User: How does an antibody grip a surface that mixes carboxylates, basic side chains and exposed hydrophobic patches? My target is a bacterial universal stress protein.

Target sequence: MVKYTHILVASDFTDNSGMVIKKAEELAKQMGSHLSLLHVVEPLPGYGYAFVGSAEIELQLVEEAKRQLAKLGKQLNVKDNDQYVEVGPTKIEITRVAEEIGADLIIVGSHGRHGLSNLLGSTANAVIHNADCDVLTVRLKDKI

Starting antibody Fv: VH: QVQLQQPGAELVKPGASVKLSCKASGYTKTGNFMHWVKQRPGHGLEWIGEIDLRKDKANYNEKIQKKATLTADKSSSTAFMQLSSLTSEDSAVYYCARRLSGPGLGVWGAGTTVTVSS VL: DILLTQSPAILSVSPGERVSFSCRASQSVDENLHWYQQRTNGSPRLLIKYPFILESGIPSRFSGSGSGTDFTLSINSVESEDIANYYCQQDYKNPLTFGSGTKLEIK

In silico complex, binder last:
């Protein structure tokens, strides 16, 4: 019998991330799994200088992400110590954090916020390729 | 506020073994792996391996001769590295290190200088 | 193993000058490259994680760039406290490897 003890779910704070988060919550409840939340702050093209050249701007972006993740954590009854905000490439950080915290399941959406195809998004594809644990991709419903 | 404490020096005879300690203190959400890095005088840095402090499970640098055995004591937050069959080429500073936030080794111990002399 | 080659081995500059440190990987490491400073008799200190993200507490005169195989660390105005060895490090693929290092000197 397959049993997951520690689930890591990644959120990008989009409307579609709610479906990913709800699936993760349901699975964690069914299995009695520990649930952790991750959001990755990506340096944007054109804003990369701001992360490199200004610690204050980076701190503001991280603190806003922490506030948004805390709202989600309250909804899911996930403690602050199980909420992670990291800075870097999302596709790399998801697998790095999963290893560091000992997650045995990663849950991500199948594609990004603008995906209308059946193709696997670059983040989900990279996580599947690089993760040392099982990965669940949640098929996202497109909004019309 | 995250700190790693290492003893400063160890003097050992050729052929002997030594067990080096690294005690972690302070809070971190991540960084459950303790890394070990060797630096011989006049040389760069060489990764020896890592150990999961919670599971007492190690991964080693498989591209070099295995001299090290990594263990951990969960209750004391202490990692250990035993070096065996020592020769003069094992004389080096041995660092423990952890990630703090994000990738890269953000926290380092002061290093233990191991001297192998006859 | 992924070999990281740093050049030059020694940089000698005057205070206030801009300097750049080169690190070349033997194969692509994507963005999994980090930079460390090590002063004489000190432990390594993480400066930059990924090619360009400064670690907390690192002065803004430090910057980094690159991806794939070619990476650069820069100091836009060298200060005397910057005298040290500088190492790049990849964690794209085990084993983790460090570059050969570049020593910064003040002439």
């Amino acid at each position: 019998m397959v049993k997951y003890t520690h689930i890591l779910v990644a959120s990008d704070f989009t409307d579609n991330s709610g479906m990913v988060i709800k699936k993760a919550e349901e699975l964690a409840k069914q299995m009695g799994s520990h649930l952790s939340l991750l959001h990755v702050v990506e340096p944007l093209p054109g804003y990369g200088y701001a992360f490199v050249g200004s610690a204050e701007i980076e701190l503001q972006l991280v603190e806003e992400a922490k506030r948004q993740l805390a709202k989600l954590g309250k909804q899911l009854n996930v403690k602050d110590n199980d909420q992670y905000v990291e800075v870097g490439p999302t596709k790399i950080e998801i697998t790095r954090v999963a290893e560091e915290i000992g997650a045995d399941l990663i849950i991500v959406g199948s594609h990004g916020r603008h995906g209308l195809s059946n193709l696997l998004g670059s983040t989900a594809n990279a996580v599947i390729h690089n993760a040392d644990c099982d990965v669940l991709t949640v098929r996202l419903k497109d909004k019309i | 506020q995250v700190q790693l404490q290492q003893p400063g020096a160890e003097l050992v005879k050729p052929g002997a073994s030594v067990k080096l300690s690294c005690k972690a203190s302070g809070y971190t959400k991540t960084g459950n792996f303790m890394h070990w890095v060797k630096q011989r005088p006049g040389h760069g840095l060489e990764w020896i391996g890592e150990i999961d402090l919670r599971k007492d499970k190690a991964n080693y640098n498989e591209k070099i001769q295995k001299k090290a055995t990594l263990t951990a004591d969960k209750s004391s937050s202490t990692a250990f590295m035993q070096l065996s069959s020592l020769t003069s080429e094992d004389s080096a500073v041995y660092y423990c290190a952890r990630r703090l936030s994000g990738p890269g080794l953000g926290v380092w111990g002061a290093g233990t200088t191991v001297t192998v002399s006859s | 193993d992924i070999l990281l080659t740093q050049s030059p081995a020694i940089l000698s500059v005057s205070p206030g000058e801009r300097v750049s440190f080169s690190c070349r990987a033997s194969q692509s490491v994507d963005e999994n490259l980090h930079w460390y400073q090590q002063r004489t008799n000190g432990s390594p200190r993480l400066l930059i994680k990924y090619p360009f993200i400064l670690e907390s507490g690192i002065p803004s005169r430090f910057s980094g760039s690159g991806s794939g195989t070619d990476f650069t660390l820069s100091i836009n105005s060298v200060e005397s406290e910057d005298i040290a060895n500088y190492y790049c490090q990849q964690d794209y693929k085990n084993p983790l490897t460090f570059g050969s290092g570049t020593k910064l000197e003040i002439k």

Model: It has to cover nonpolar groups while finding partners for the polar ones it buries. All structures and outcomes here are computed, with no assay behind them. Numbering is sequential along each chain, rather than by an antibody scheme. Each mutant is compared with the parent sequence, meaning the best design so far.

User: What does heavy Phe33→Met/Arg54→Asn do?

Model: Predicted binding is reduced. Phe33 rests against target Glu99 and Glu100, while Arg54 touches target Ile101 and hydrogen-bonds to its backbone. Neither replacement holds a steady contact, and heavy Thr30 and Asn32 also lose hold of target Glu100.

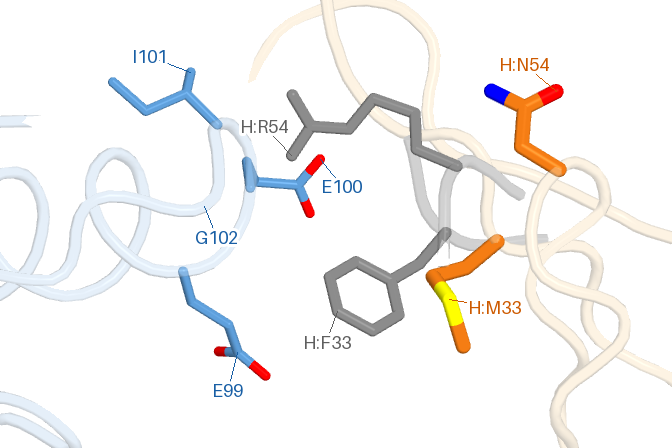
Heavy Phe33→Met/Arg54→Asn near target Glu99, Glu100 and Ile101, with old side chains gray, new ones orange and target residues blue. Throughout, dashed lines are the polar contacts of just the one model drawn; the description keeps to bonds found in a majority of the models.

User: And heavy Phe33→His with light Tyr50→Asn?

Model: Predicted affinity decreases sharply, and the antibody has no reliable placement. The parent's Tyr50 covers target Gly88, Pro89, Ile92 and Glu93, hydrogen-bonding to the last. Asparagine is probably too small for that job, though His33 may share the blame.

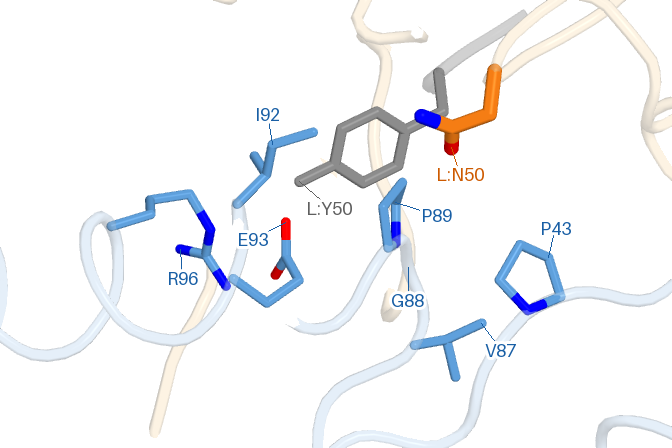
Light Tyr50→Asn beside target Pro89, Ile92 and Glu93.

User: What about heavy Thr30→Gln/Ser101→Leu with light Leu54→Phe?

Model: This mutant is much less likely to bind, by the model. In the parent, Thr30 sits against target Tyr84 and Glu100, Ser101 grazes target Glu86, and Leu54 has no stable contact. All three grow, so crowding is plausible, but the pose is too uncertain to tell.

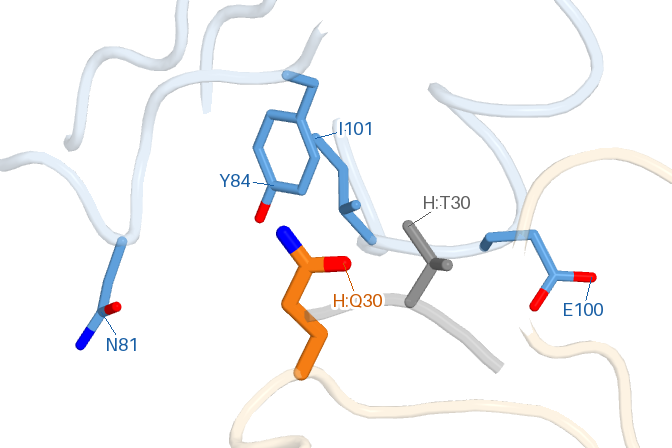
Heavy Thr30→Gln, overlaid on the parent's pose, near target Tyr84 and Glu100.

User: Heavy Lys29→Tyr/Thr30→His?

Model: Predicted affinity is lower. Lys29 hydrogen-bonds to the backbone of target Asp80 and Gln83 and lies along target Asn81 and Tyr84. Losing its flexible, charged donor could matter, but Thr30 changes too, and the new contacts cannot be read with confidence.

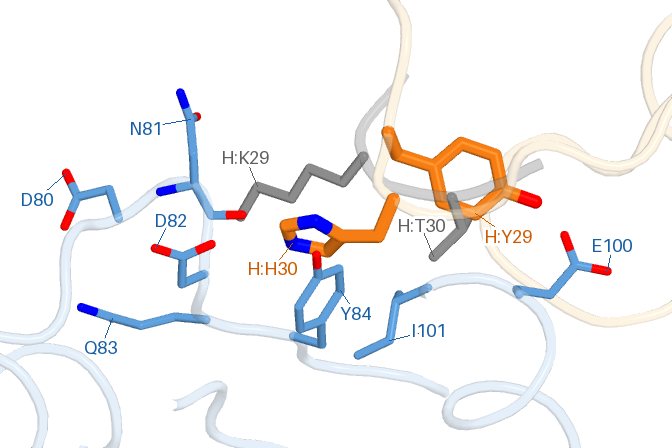
Heavy Lys29→Tyr/Thr30→His, overlaid on the parent's pose, near target Asp80, Gln83 and Tyr84.

User: How does light Glu31→Met fare?

Model: Predicted binding is improved. Glutamate only skims target Pro89 and Ile92, whereas methionine settles against Pro89, and light Asp30 gains a salt bridge to target Lys91. A nonpolar side chain probably suits the proline ring better than a carboxylate does. This mutant becomes the parent sequence.

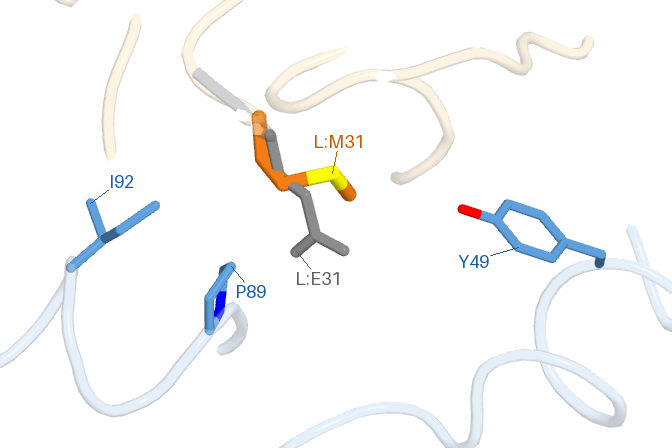
Light Glu31→Met beside target Pro89 and Ile92.

User: What happens with light Tyr50→Phe?

Model: Predicted affinity decreases. The ring still covers the same target residues, but the hydrogen bond to target Glu93 disappears. Since only the hydroxyl is removed, that bond appears to be worth keeping.

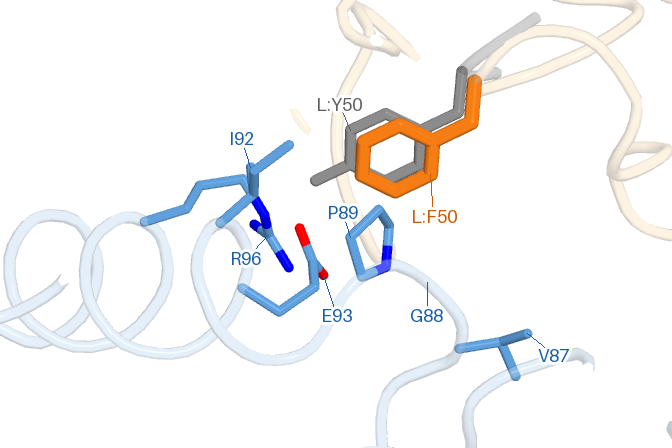
Light Tyr50→Phe beside target Pro89, Ile92 and Glu93.

User: And heavy Asn32→Ala/Arg99→Tyr with light Asp30→Asn?

Model: Predicted binding is greatly reduced, with no trustworthy pose. In the parent, Asn32 hydrogen-bonds to the backbone of target Glu100, Arg99 pairs with that residue's carboxylate, and Asp30 pairs with target Lys91. The edits remove the groups responsible all at once, so their costs cannot be separated.

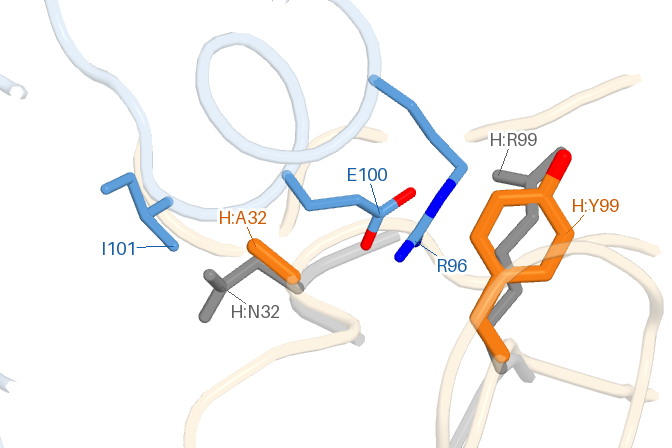
Heavy Asn32→Ala/Arg99→Tyr near target Arg96 and Glu100.

User: Heavy Tyr27→Asn/Phe33→Asp/Arg99→Phe?

Model: Predicted affinity is far lower, and the docking is uncertain. Tyr27 only brushes target Asn81, but Phe33 leans on target Glu99 and Arg99 forms the salt bridge with target Glu100. Adding an acid and removing a base beside these glutamates plausibly creates repulsion.

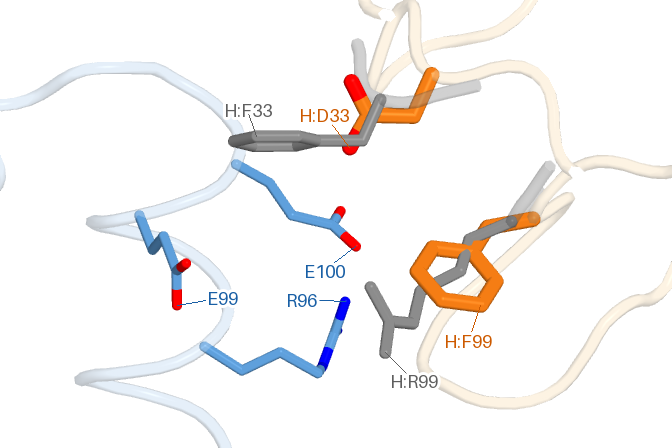
Heavy Phe33→Asp/Arg99→Phe near target Glu99 and Glu100.

User: What about heavy Tyr27→Phe with light Pro51→Tyr/Asp91→Asn?

Model: Predicted affinity increases. Unlike the proline, Tyr51 just reaches target Pro45, and neighboring light Phe52 now presses on it. Phe27 gives up the faint contact with target Asn81, and light position 91 has no steady contact before or after. Heavy Thr30 leaves target Tyr84, and light Asp30 loses its salt bridge. Aromatic coverage of Pro45 may outweigh these losses, but no single edit can be credited. All three pass into the parent sequence.

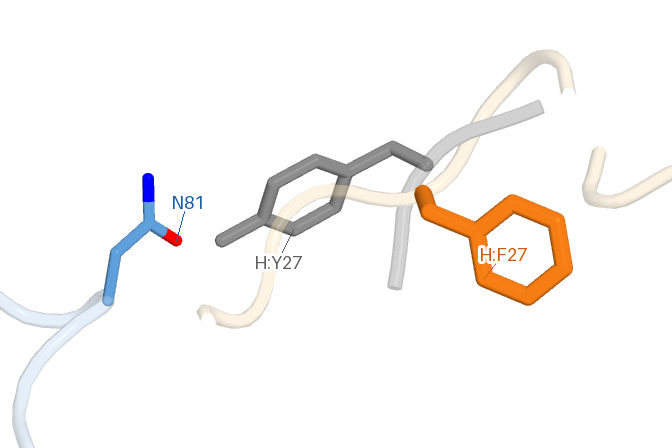
Heavy Tyr27→Phe near target Asn81.

User: How about heavy Phe33→Met/Ser101→Thr?

Model: Predicted binding is essentially unchanged. Met33 keeps contact with target Glu100 but not Glu99. Thr101 trades serine's hydrogen bond to target Glu86 for packing against target Val62, Glu86 and Val87. The pose shifts, and heavy Lys29 exchanges several contacts for new ones, including a salt bridge to target Asp80. Gains and losses seem to cancel, and the parent stays.

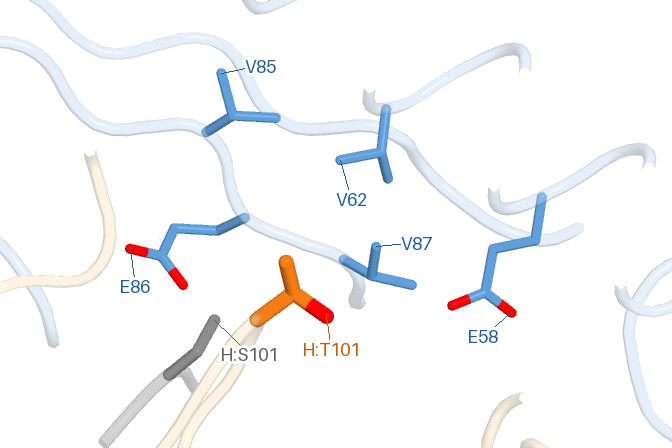
Heavy Ser101→Thr beside target Val62, Glu86 and Val87.

User: And heavy Ser101→Trp?

Model: By the model, it is far less likely to bind. The hydrogen bond to target Glu86 goes, and tryptophan makes only glancing contact with target Val85 and Glu86. Heavy Asn32 and Phe33 also lose contacts with target Glu100, suggesting that the bulky ring displaces the neighboring loop.

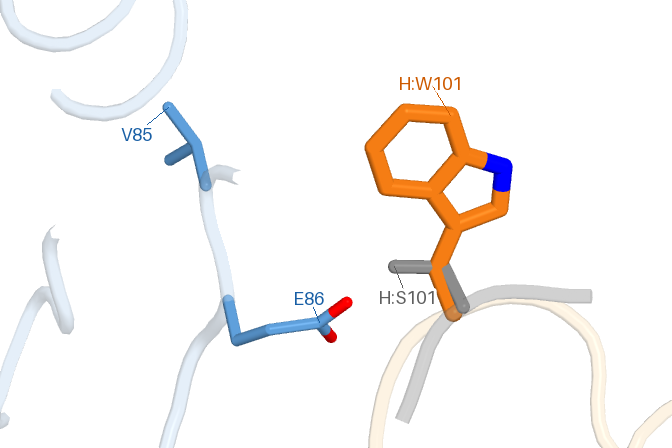
Heavy Ser101→Trp near target Val85 and Glu86.

User: What does heavy Lys29→Glu do?

Model: Predicted affinity falls steeply, and no dependable pose emerges. Glutamate cannot donate lysine's hydrogen bonds to the backbone of target Asp80 and Gln83, and its charge probably repels Asp80.

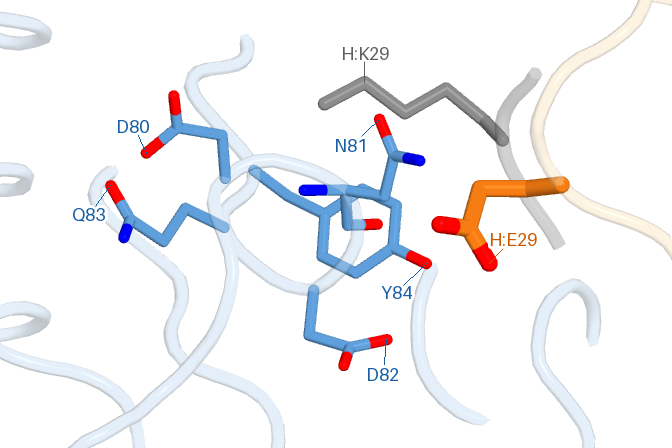
Heavy Lys29→Glu near target Asp80, Gln83 and Tyr84.

User: Heavy Thr28→Gly with light Asn32→Ile/Tyr50→Arg?

Model: Predicted binding is strongly reduced, leaving the placement unresolved. The parent's Thr28 and Asn32 make only marginal contact with target Asn81 and Ile92, respectively, so losing Tyr50 is the likeliest cause. Arginine could in principle pair with target Glu93, but lacks the aromatic ring.

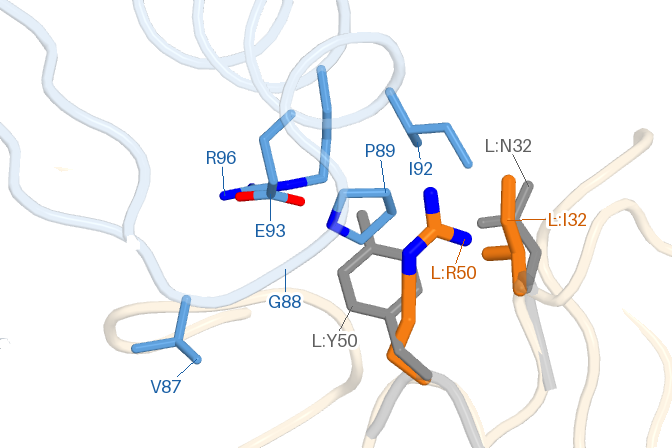
Light Asn32→Ile/Tyr50→Arg, overlaid on the parent's pose, near target Pro89, Ile92 and Glu93.

User: And light Tyr50→Gln alone?

Model: Predicted affinity is much lower, again without a credible pose. Glutamine can donate a hydrogen bond but offers little surface for target Pro89 and Ile92. Given the milder loss with phenylalanine, the ring seems to matter even more than the hydroxyl.

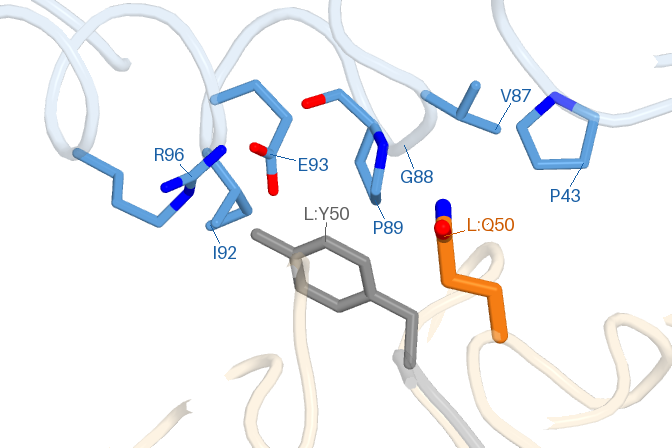
Light Tyr50→Gln near target Pro89, Ile92 and Glu93.

User: What about heavy Asp52→Asn/Pro103→Tyr?

Model: Predicted affinity is higher. Proline touches only target Arg96, while Tyr103 spans both Arg96 and Ile92. Heavy position 52 has no steady contact either way. Heavy Thr30 now nestles against target Tyr84 and Glu100, heavy Gly31 hydrogen-bonds to that glutamate, and heavy Arg99 no longer sits close to the like-charged target Arg96. Hydrogen bonds from heavy Arg54 to target Ile101 and from heavy Gly102 to target Glu86 are lost. The broader ring is a plausible source of the gain, though neither edit is tested alone. Both are kept.

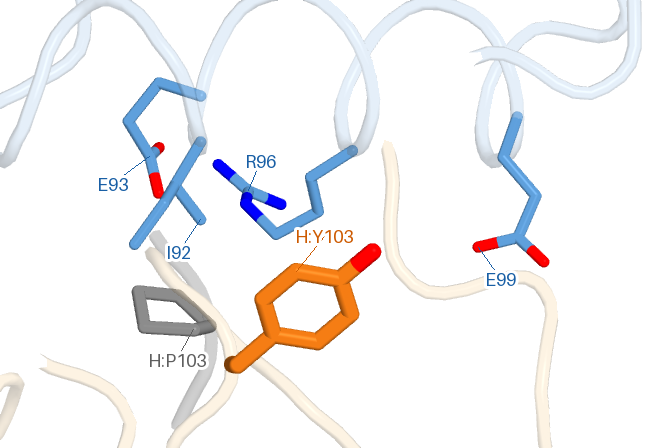
Heavy Pro103→Tyr beside target Ile92 and Arg96.

User: Which design is best overall?

Model: That last mutant, which combines heavy Tyr27→Phe/Asp52→Asn/Pro103→Tyr with light Glu31→Met/Pro51→Tyr/Asp91→Asn. Its predicted binding is greatly improved over the start, and its interface is confidently modelled.

Final sequence: VH: QVQLQQPGAELVKPGASVKLSCKASGFTKTGNFMHWVKQRPGHGLEWIGEINLRKDKANYNEKIQKKATLTADKSSSTAFMQLSSLTSEDSAVYYCARRLSGYGLGVWGAGTTVTVSS VL: DILLTQSPAILSVSPGERVSFSCRASQSVDMNLHWYQQRTNGSPRLLIKYYFILESGIPSRFSGSGSGTDFTLSINSVESEDIANYYCQQNYKNPLTFGSGTKLEIK

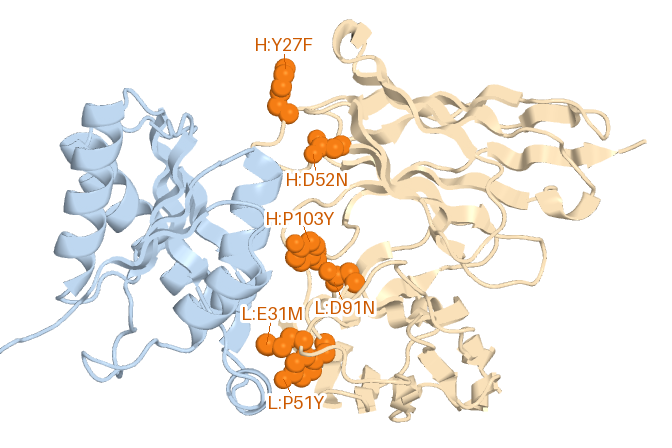
The whole final complex, with the target pale blue, the antibody pale orange and side chains that differ from the start as orange spheres.

User: So what does this target want from a binder?

Model: The predictions favor aromatic and nonpolar side chains over its hydrophobic patches. Light Tyr50 is the clearest case, with its ring on target Pro89 and Ile92 and its hydroxyl on target Glu93. Light Met31 adds cover at target Pro89. With less direct evidence, heavy Tyr103 suits target Ile92 and Arg96, and light Tyr51 and Phe52 suit target Pro45.

The acidic regions favor positive charges and hydrogen-bond donors: heavy Lys29 at the backbone of target Asp80 and Gln83, heavy Arg99 at target Glu99 and Glu100, and a small hydroxyl-bearing residue at heavy 101 beside target Glu86. Heavy residues 30 to 33 and Arg54 complete the hold around target Glu100.

The predictions argue against replacing light Tyr50, putting an acid at heavy 29 or adding a bulky ring at heavy 101. They also disfavor removing heavy Arg99, although that is only seen alongside other edits.